# Fitting a nanobody to a Rhodococcus DUF3263 protein

How do you grip a surface that is both greasy and charged? This site on a DUF3263 domain-containing protein from Rhodococcus sets hydrophobic helical side chains among arginines and a lysine, which are costly to strip of water.

The target sequence: MDLHEKDMLAFARTWQPYGGNDDQILPEFGISEPTFYQRVLALLARPRTVGLGDEERKALITFCMAKLREYGYPQRDRPGMTRQRAIRHS

The starting binder, a 118-residue nanobody: EVQLVESGGGLVQPGGSLTLSCAASGSISRNDYMAWYRQAPGKKRELVAGIAGGDITDYADSVKGRFTISRDNAKNSVYLQMNSLRAEDTAVYYCAVMDLETDLFIHWGQGTLVTVSS

Predicted complex (target, then binder):
Amino acid sequence: MDLHEKDMLAFARTWQPYGGNDDQILPEFGISEPTFYQRVLALLARPRTVGLGDEERKALITFCMAKLREYGYPQRDRPGMTRQRAIRHS
Amino acid sequence: EVQLVESGGGLVQPGGSLTLSCAASGSISRNDYMAWYRQAPGKKRELVAGIAGGDITDYADSVKGRFTISRDNAKNSVYLQMNSLRAEDTAVYYCAVMDLETDLFIHWGQGTLVTVSS
């Protein structure tokens, strides 16, 4: 897990008990809320690589899934439509 | 290049049960987020249930206690057991996968129709 990924995970851990701090995601990371929570969920899906206790990891996964449920995930369009790629490096 | 094939939709009476299946082909991680969404006519597509690494699940409030999501990593498949079905569960159900390893895009199946009618 690189430093950028560590920073995103740390942000999620800090703000999860308060329901998140979503207004600061774009200023801090240059990405949208759905993209942020998708990336944190990806990090949490690697249980040994994140170094979290099982209960905190489960709570964060649940939190990210709930956020993605709220915001929606960037979607591929139905057949015949073109979708812009999500910004992955800003 | 993930391809998703849904099955198990059909006509069922209120109070009945139905099992939806979705088989994924191509490279898919056991840790990927897999989910069922649904869309009723004139309504926005909504999450029904999701399952993530470690088999952690999430459910829409309207289906909690009635629906169960599960996955079989050996078959690259995700399932939705639907019990105590109601008329408002009538919708096209879509299997979805979030590609956690490469593109960050969700992949959708073509959908399977569930009709709950007396």

All structures and outcomes here are computed predictions, not measurements. Each round alters the incumbent, the best design so far. Numbering runs sequentially along each chain, not by an antibody scheme.

## 1. Methionine 98 to tryptophan

In CDR3, the binder's third antigen-binding loop, Met98 rests against target Gln38 and Tyr73. Does tryptophan make a weaker binder? Yes, it is predicted to be weaker. No reliable pose emerges, so crowding by the double ring is only a guess. Methionine stays.

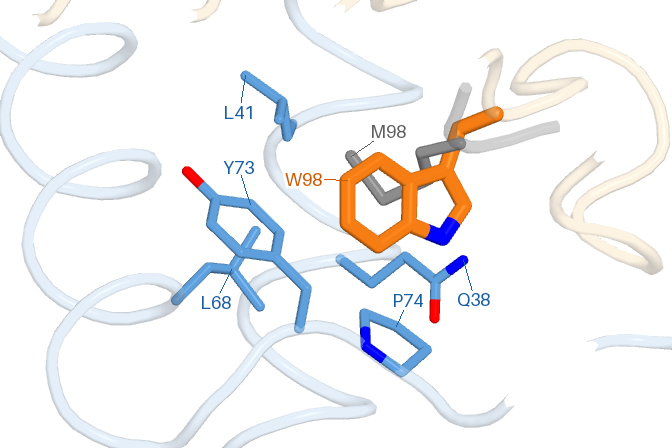
Methionine 98 to tryptophan, with the old side chain gray, the new one orange, and target residues including Gln38 and Tyr73 blue. Only one of the repeated predictions is pictured each time, with dashes for its possible hydrogen bonds; the text counts only contacts that most of the models share.

## 2. Leucine 100 to arginine

CDR3's Leu100 touches target Ala42. Does arginine impair binding? No, predicted binding is about the same, and leucine stays. Arginine keeps that contact and forms a salt bridge with target Glu5, but repulsion from nearby target Arg46 may cancel the benefit.

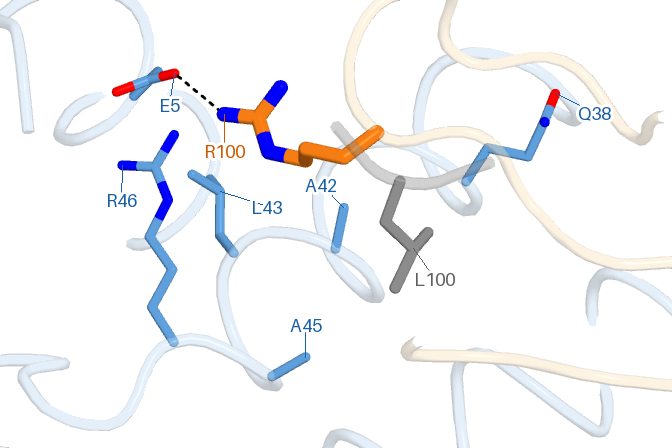
Leucine 100 to arginine, with target Glu5, Ala42 and Arg46.

## 3. Alanine 52 to methionine

CDR2's Ala52 touches target Met65. Would you expect methionine to destabilise the complex? No, the modelled complex is stabilised, making this the incumbent. The binder shifts, and its Met52 reaches target Leu41, Ala45 and Ile61, probably covering a hydrophobic patch that alanine cannot. Binder Asp58 also gains packing against target Arg69.

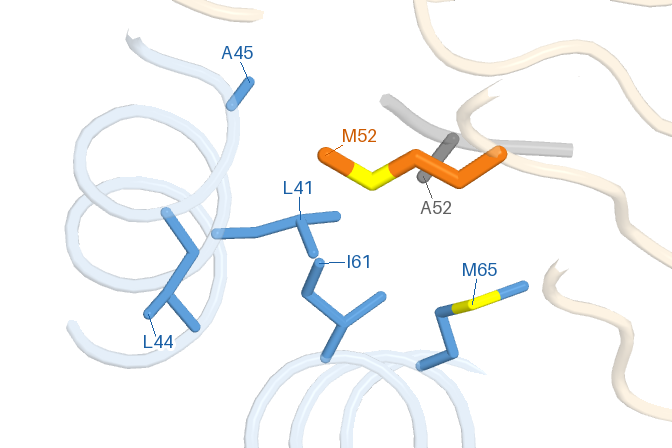
Alanine 52 to methionine, with target Leu41, Ala45 and Ile61.

## 4. Aspartate 58 to isoleucine, aspartate 103 to phenylalanine, leucine 104 to valine

CDR2's Asp58 touches target Met65 and forms a salt bridge with target Arg69. In CDR3, Asp103 has no steady partner and Leu104 touches target Gln38. Does this variant gain or lose affinity? It is predicted to lose a great deal and is dropped. With no dependable pose, removing the salt bridge is a plausible cause, but no change can be singled out.

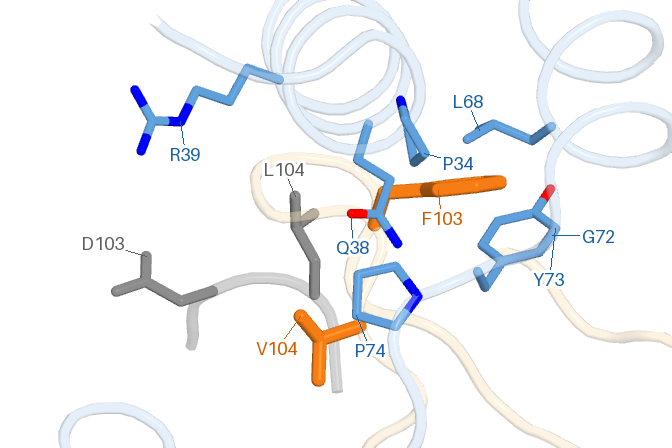
Aspartate 103 to phenylalanine and leucine 104 to valine, laid onto the earlier pose, with target Gln38 and Arg39.

## 5. Leucine 104 to glycine

The binder's Leu104 leans on target Gln38. Does deleting its side chain make a weaker binder? Not weaker, just about equivalent in the prediction, so the incumbent stands. Glycine only grazes Gln38. In the shifted pose, binder Met98 gains target Leu41 while binder Tyr33 loses a hydrogen bond to target Tyr73, perhaps an even trade.

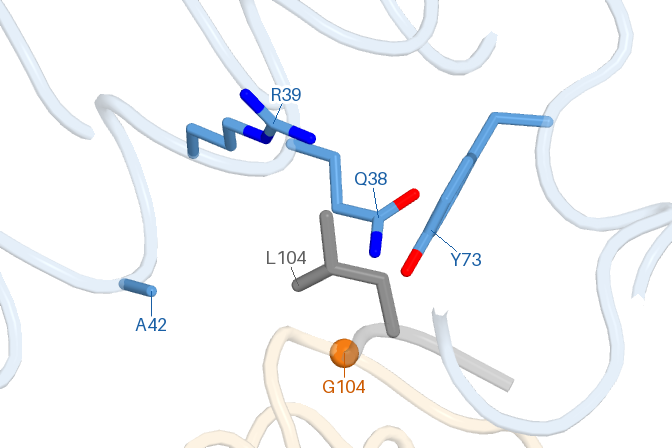
Leucine 104 to glycine, with target Gln38 and Tyr73.

## 6. Tyrosine 33 to leucine

CDR1's Tyr33 lies against target Met65 and Tyr73, hydrogen bonding to the latter. Does leucine impair binding? No, it improves predicted binding and is carried forward. Only the packing on Tyr73 remains, so the contacts don't explain the gain. The pose shifts, and a smaller side chain may let the surfaces settle together better.

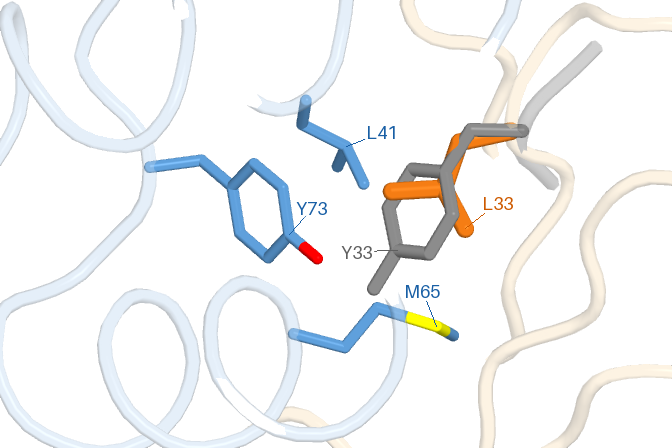
Tyrosine 33 to leucine, with target Met65 and Tyr73.

## 7. Leucine 100 to serine

The binder's Leu100 now covers target Leu41 and Ala42. Would you expect serine to destabilise the complex? Yes, the modelled complex is less stable, and leucine stays. Serine keeps only Ala42, and binder Phe105 loses target Arg78. Since arginine is tolerated here, serine's problem is probably its short reach.

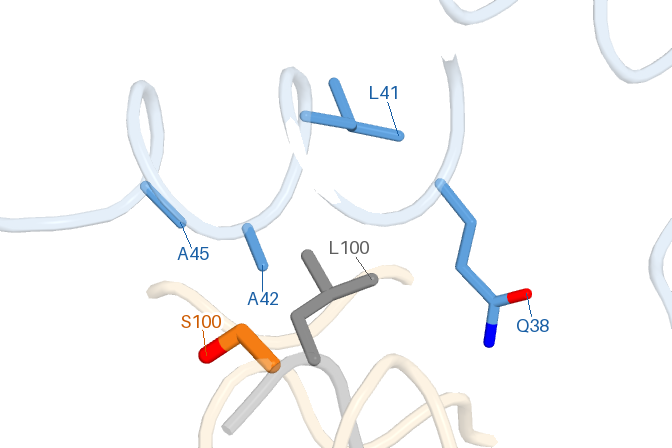
Leucine 100 to serine, with target Leu41 and Ala42.

## 8. Isoleucine 56 to valine

CDR2's Ile56 sits against target Lys58 and Ile61. Does the valine variant gain or lose affinity? It loses predicted affinity and is set aside. Both contacts survive, though valine, one carbon smaller, may fill the space less snugly.

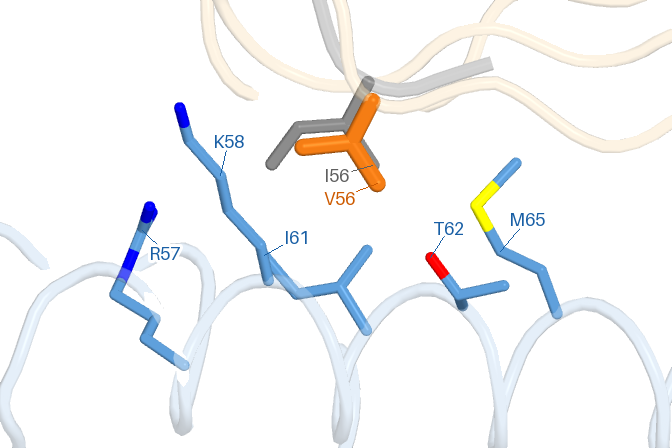
Isoleucine 56 to valine, with target Lys58 and Ile61.

## 9. Aspartate 55 to asparagine

CDR2's Asp55 forms a salt bridge with target Lys58. Does asparagine make a weaker binder? Yes, the prediction is weaker, so aspartate stays. Asparagine finds no lasting contact, and binder Ile106 loses target Gln75. The two side chains are similar in shape, which suggests that charge is what matters.

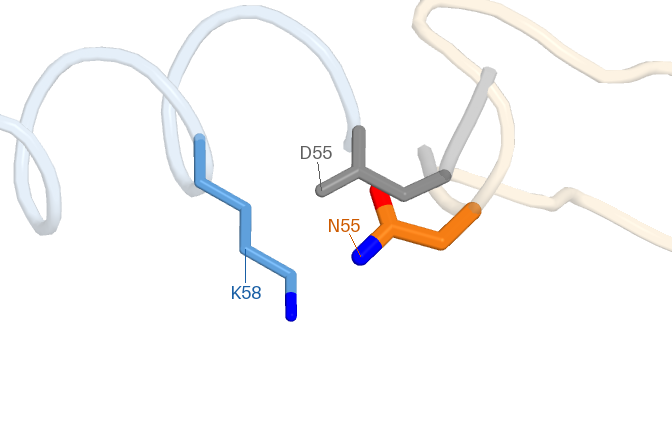
Aspartate 55 to asparagine, with target Lys58.

## 10. Asparagine 31, leucine 100 and aspartate 103, each to tyrosine

CDR1's Asn31 touches target Ala45 and hydrogen bonds to its backbone. Binder Leu100 covers target Leu41 and Ala42, while binder Asp103 brushes target Arg39 and Arg76. Do three tyrosines impair binding? Yes, predicted binding suffers badly, and the incumbent stands.

The pose shifts: Tyr31 meets target Ala45 and Pro47 without the hydrogen bond, and Tyr100 moves to target Ala45. Tyr103 meets target Arg39 and Ala42, with a backbone hydrogen bond to target Gln38. Contacts with target Gln75 and Arg78 disappear, so the combined bulk may be displacing CDR3.

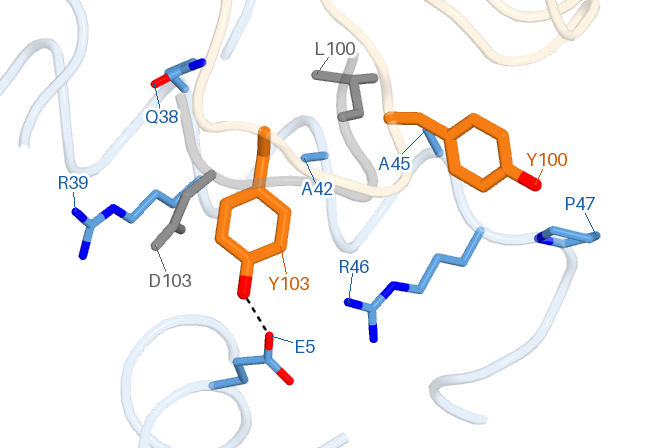
Aspartate 103 and leucine 100 to tyrosine, with the old binder laid onto the new pose beside target Gln38, Arg39, Ala42 and Ala45.

## 11. Threonine 102 to aspartate, leucine 104 to glycine, phenylalanine 105 to tyrosine

In CDR3, Thr102 has no steady partner, Leu104 shares a backbone hydrogen bond with target Arg76, and Phe105 lies on target Arg76 and Arg78. Would you expect these changes to destabilise the complex? No, it is predicted to be stabilised, and all three join the incumbent.

Tyr105 adds target Asp77, Gly104 only skims the target, and Asp102 remains unpartnered. Wider loop contact, backbone freedom or extra negative charge could each help, but this round cannot separate them.

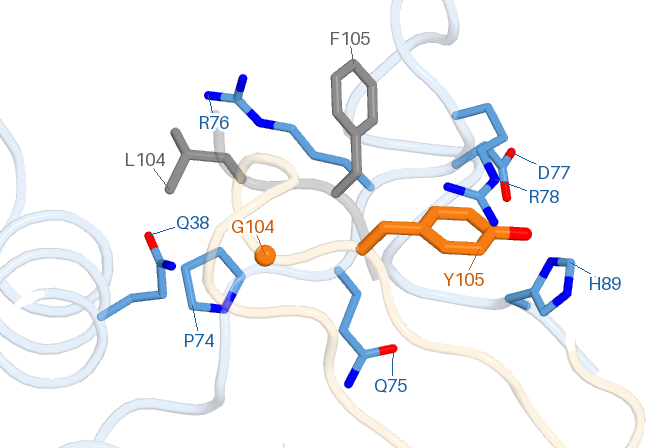
Phenylalanine 105 to tyrosine and leucine 104 to glycine, with target Arg76, Asp77 and Arg78.

## 12. Glycine 50 to arginine

CDR2's Gly50 just grazes target Met65. Does the arginine variant gain or lose affinity? Predicted affinity falls sharply, so glycine stays. No convincing pose is found; there may be no room for a long, charged side chain.

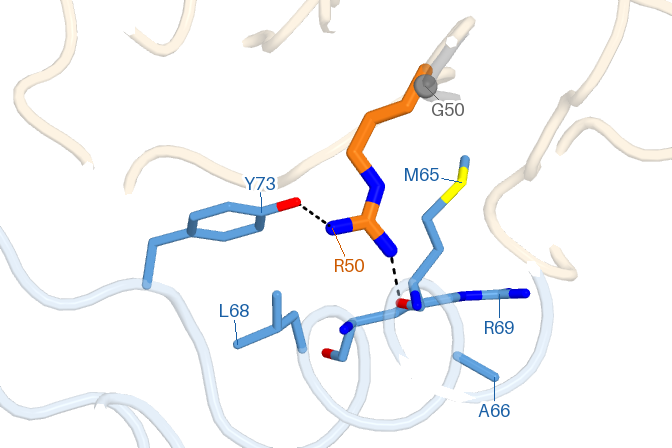
Glycine 50 to arginine, with target Met65 and Arg69.

## 13. Isoleucine 51 to valine

Next door, binder Ile51 scarcely reaches target Met65. Does valine make a weaker binder? No, the two are predicted to be roughly equivalent, and isoleucine stays. Binder Tyr105 loses target Arg78, but valine keeps the same faint contact, suggesting that this position contributes little directly.

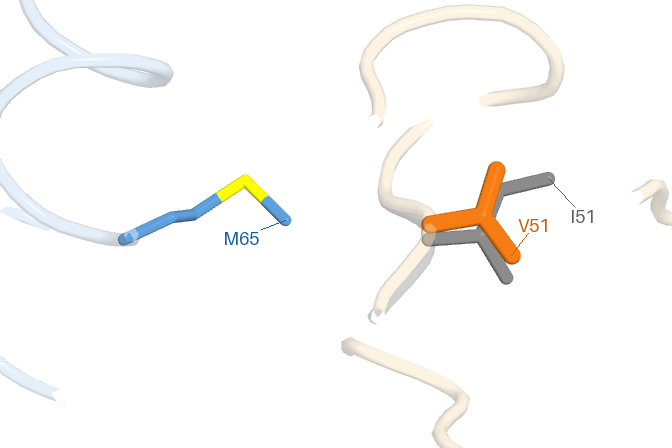
Isoleucine 51 to valine, with target Met65.

## 14. Tyrosine 59 to alanine

CDR2's Tyr59 hydrogen bonds through its backbone to target Arg69. Does alanine impair binding? No, predicted binding is essentially intact, and the incumbent stands. The bond survives, presumably because it needs no particular side chain.

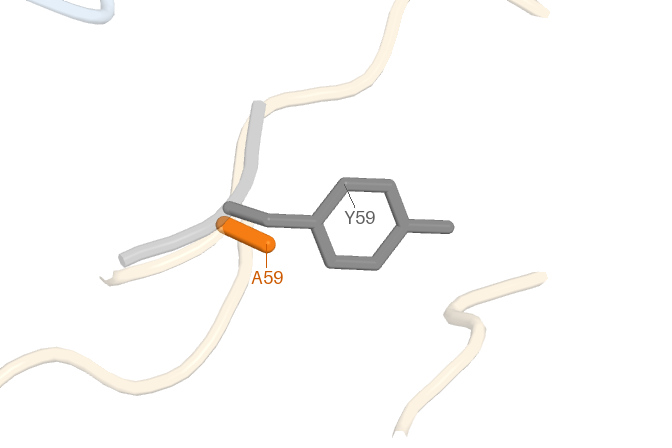
Tyrosine 59 to alanine, with no target residue close enough to draw.

## 15. Isoleucine 106 to valine

CDR3's Ile106 rests on target Gln75. Would you expect valine to destabilise the complex? Yes, the predicted loss is large, and isoleucine stays. Valine holds no steady contact. Binder Asp103 gains a backbone hydrogen bond to target Arg76, but binder Asp55 and Glu101 lose their salt bridges to target Lys58 and Arg46. Isoleucine may help seat the wider interface.

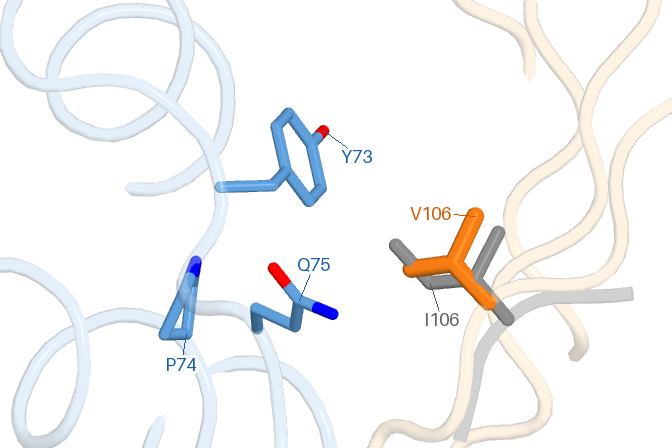
Isoleucine 106 to valine, with target Tyr73, Pro74 and Gln75.

## 16. Tyrosine 105 to glutamate

The binder's Tyr105 spans target Arg76, Asp77 and Arg78. Does the glutamate variant gain or lose affinity? It is predicted to lose heavily and is dropped. Glutamate touches only Arg76, while binder Glu101 loses target Arg46 and binder Ile106 loses target Gln75. A ring's broad face probably suits this loop better than a negative charge.

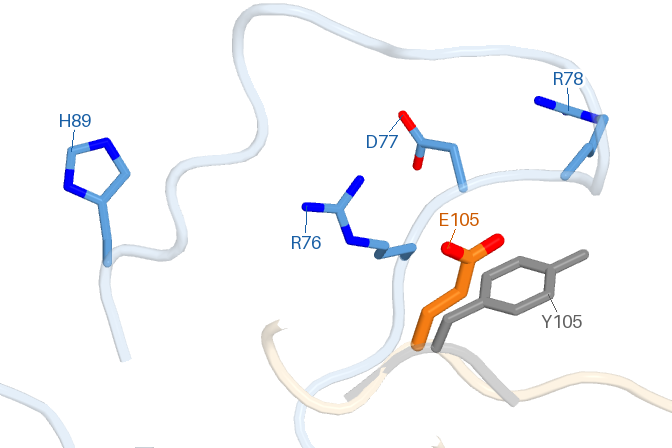
Tyrosine 105 to glutamate, with target Arg76, Asp77 and Arg78.

## What this target wants

The best design combines the changes from rounds 3, 6 and 11: EVQLVESGGGLVQPGGSLTLSCAASGSISRNDLMAWYRQAPGKKRELVAGIMGGDITDYADSVKGRFTISRDNAKNSVYLQMNSLRAEDTAVYYCAVMDLEDDGYIHWGQGTLVTVSS

It is predicted to bind far better than the starting nanobody, with moderate confidence in the modelled interface.

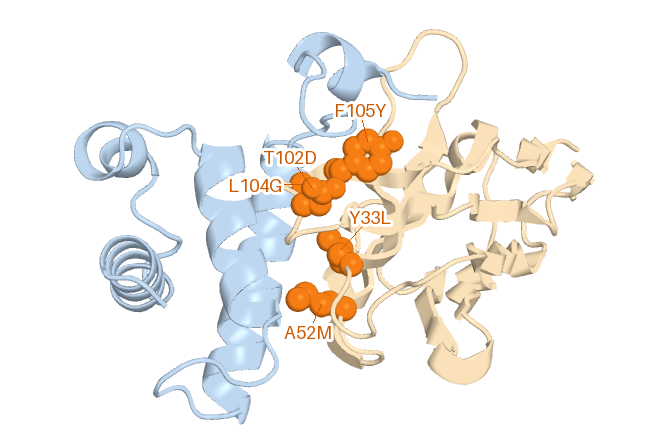
The final complex, with the target pale blue, the binder pale orange and side chains that differ from the start as orange spheres.

The predictions favor hydrophobic binder side chains of well-matched size: Met52, Ile56 and Leu100 on the target's helices, Leu33 and Met98 against target Tyr73, and Ile106 on target Gln75. They also favor an aromatic ring at binder position 105, along the target's arginine-bearing loop.

Around this packing, the favored design pairs binder Asp55, Asp58 and Glu101 with target Lys58, Arg69 and Arg46, respectively, though only Asp55 is tested alone.

The predictions argue against neutralising binder position 55, shortening 56, 100 or 106, and placing arginine at 50, tryptophan at 98 or glutamate at 105. Binder positions 51, 59 and 104 appear to tolerate smaller residues.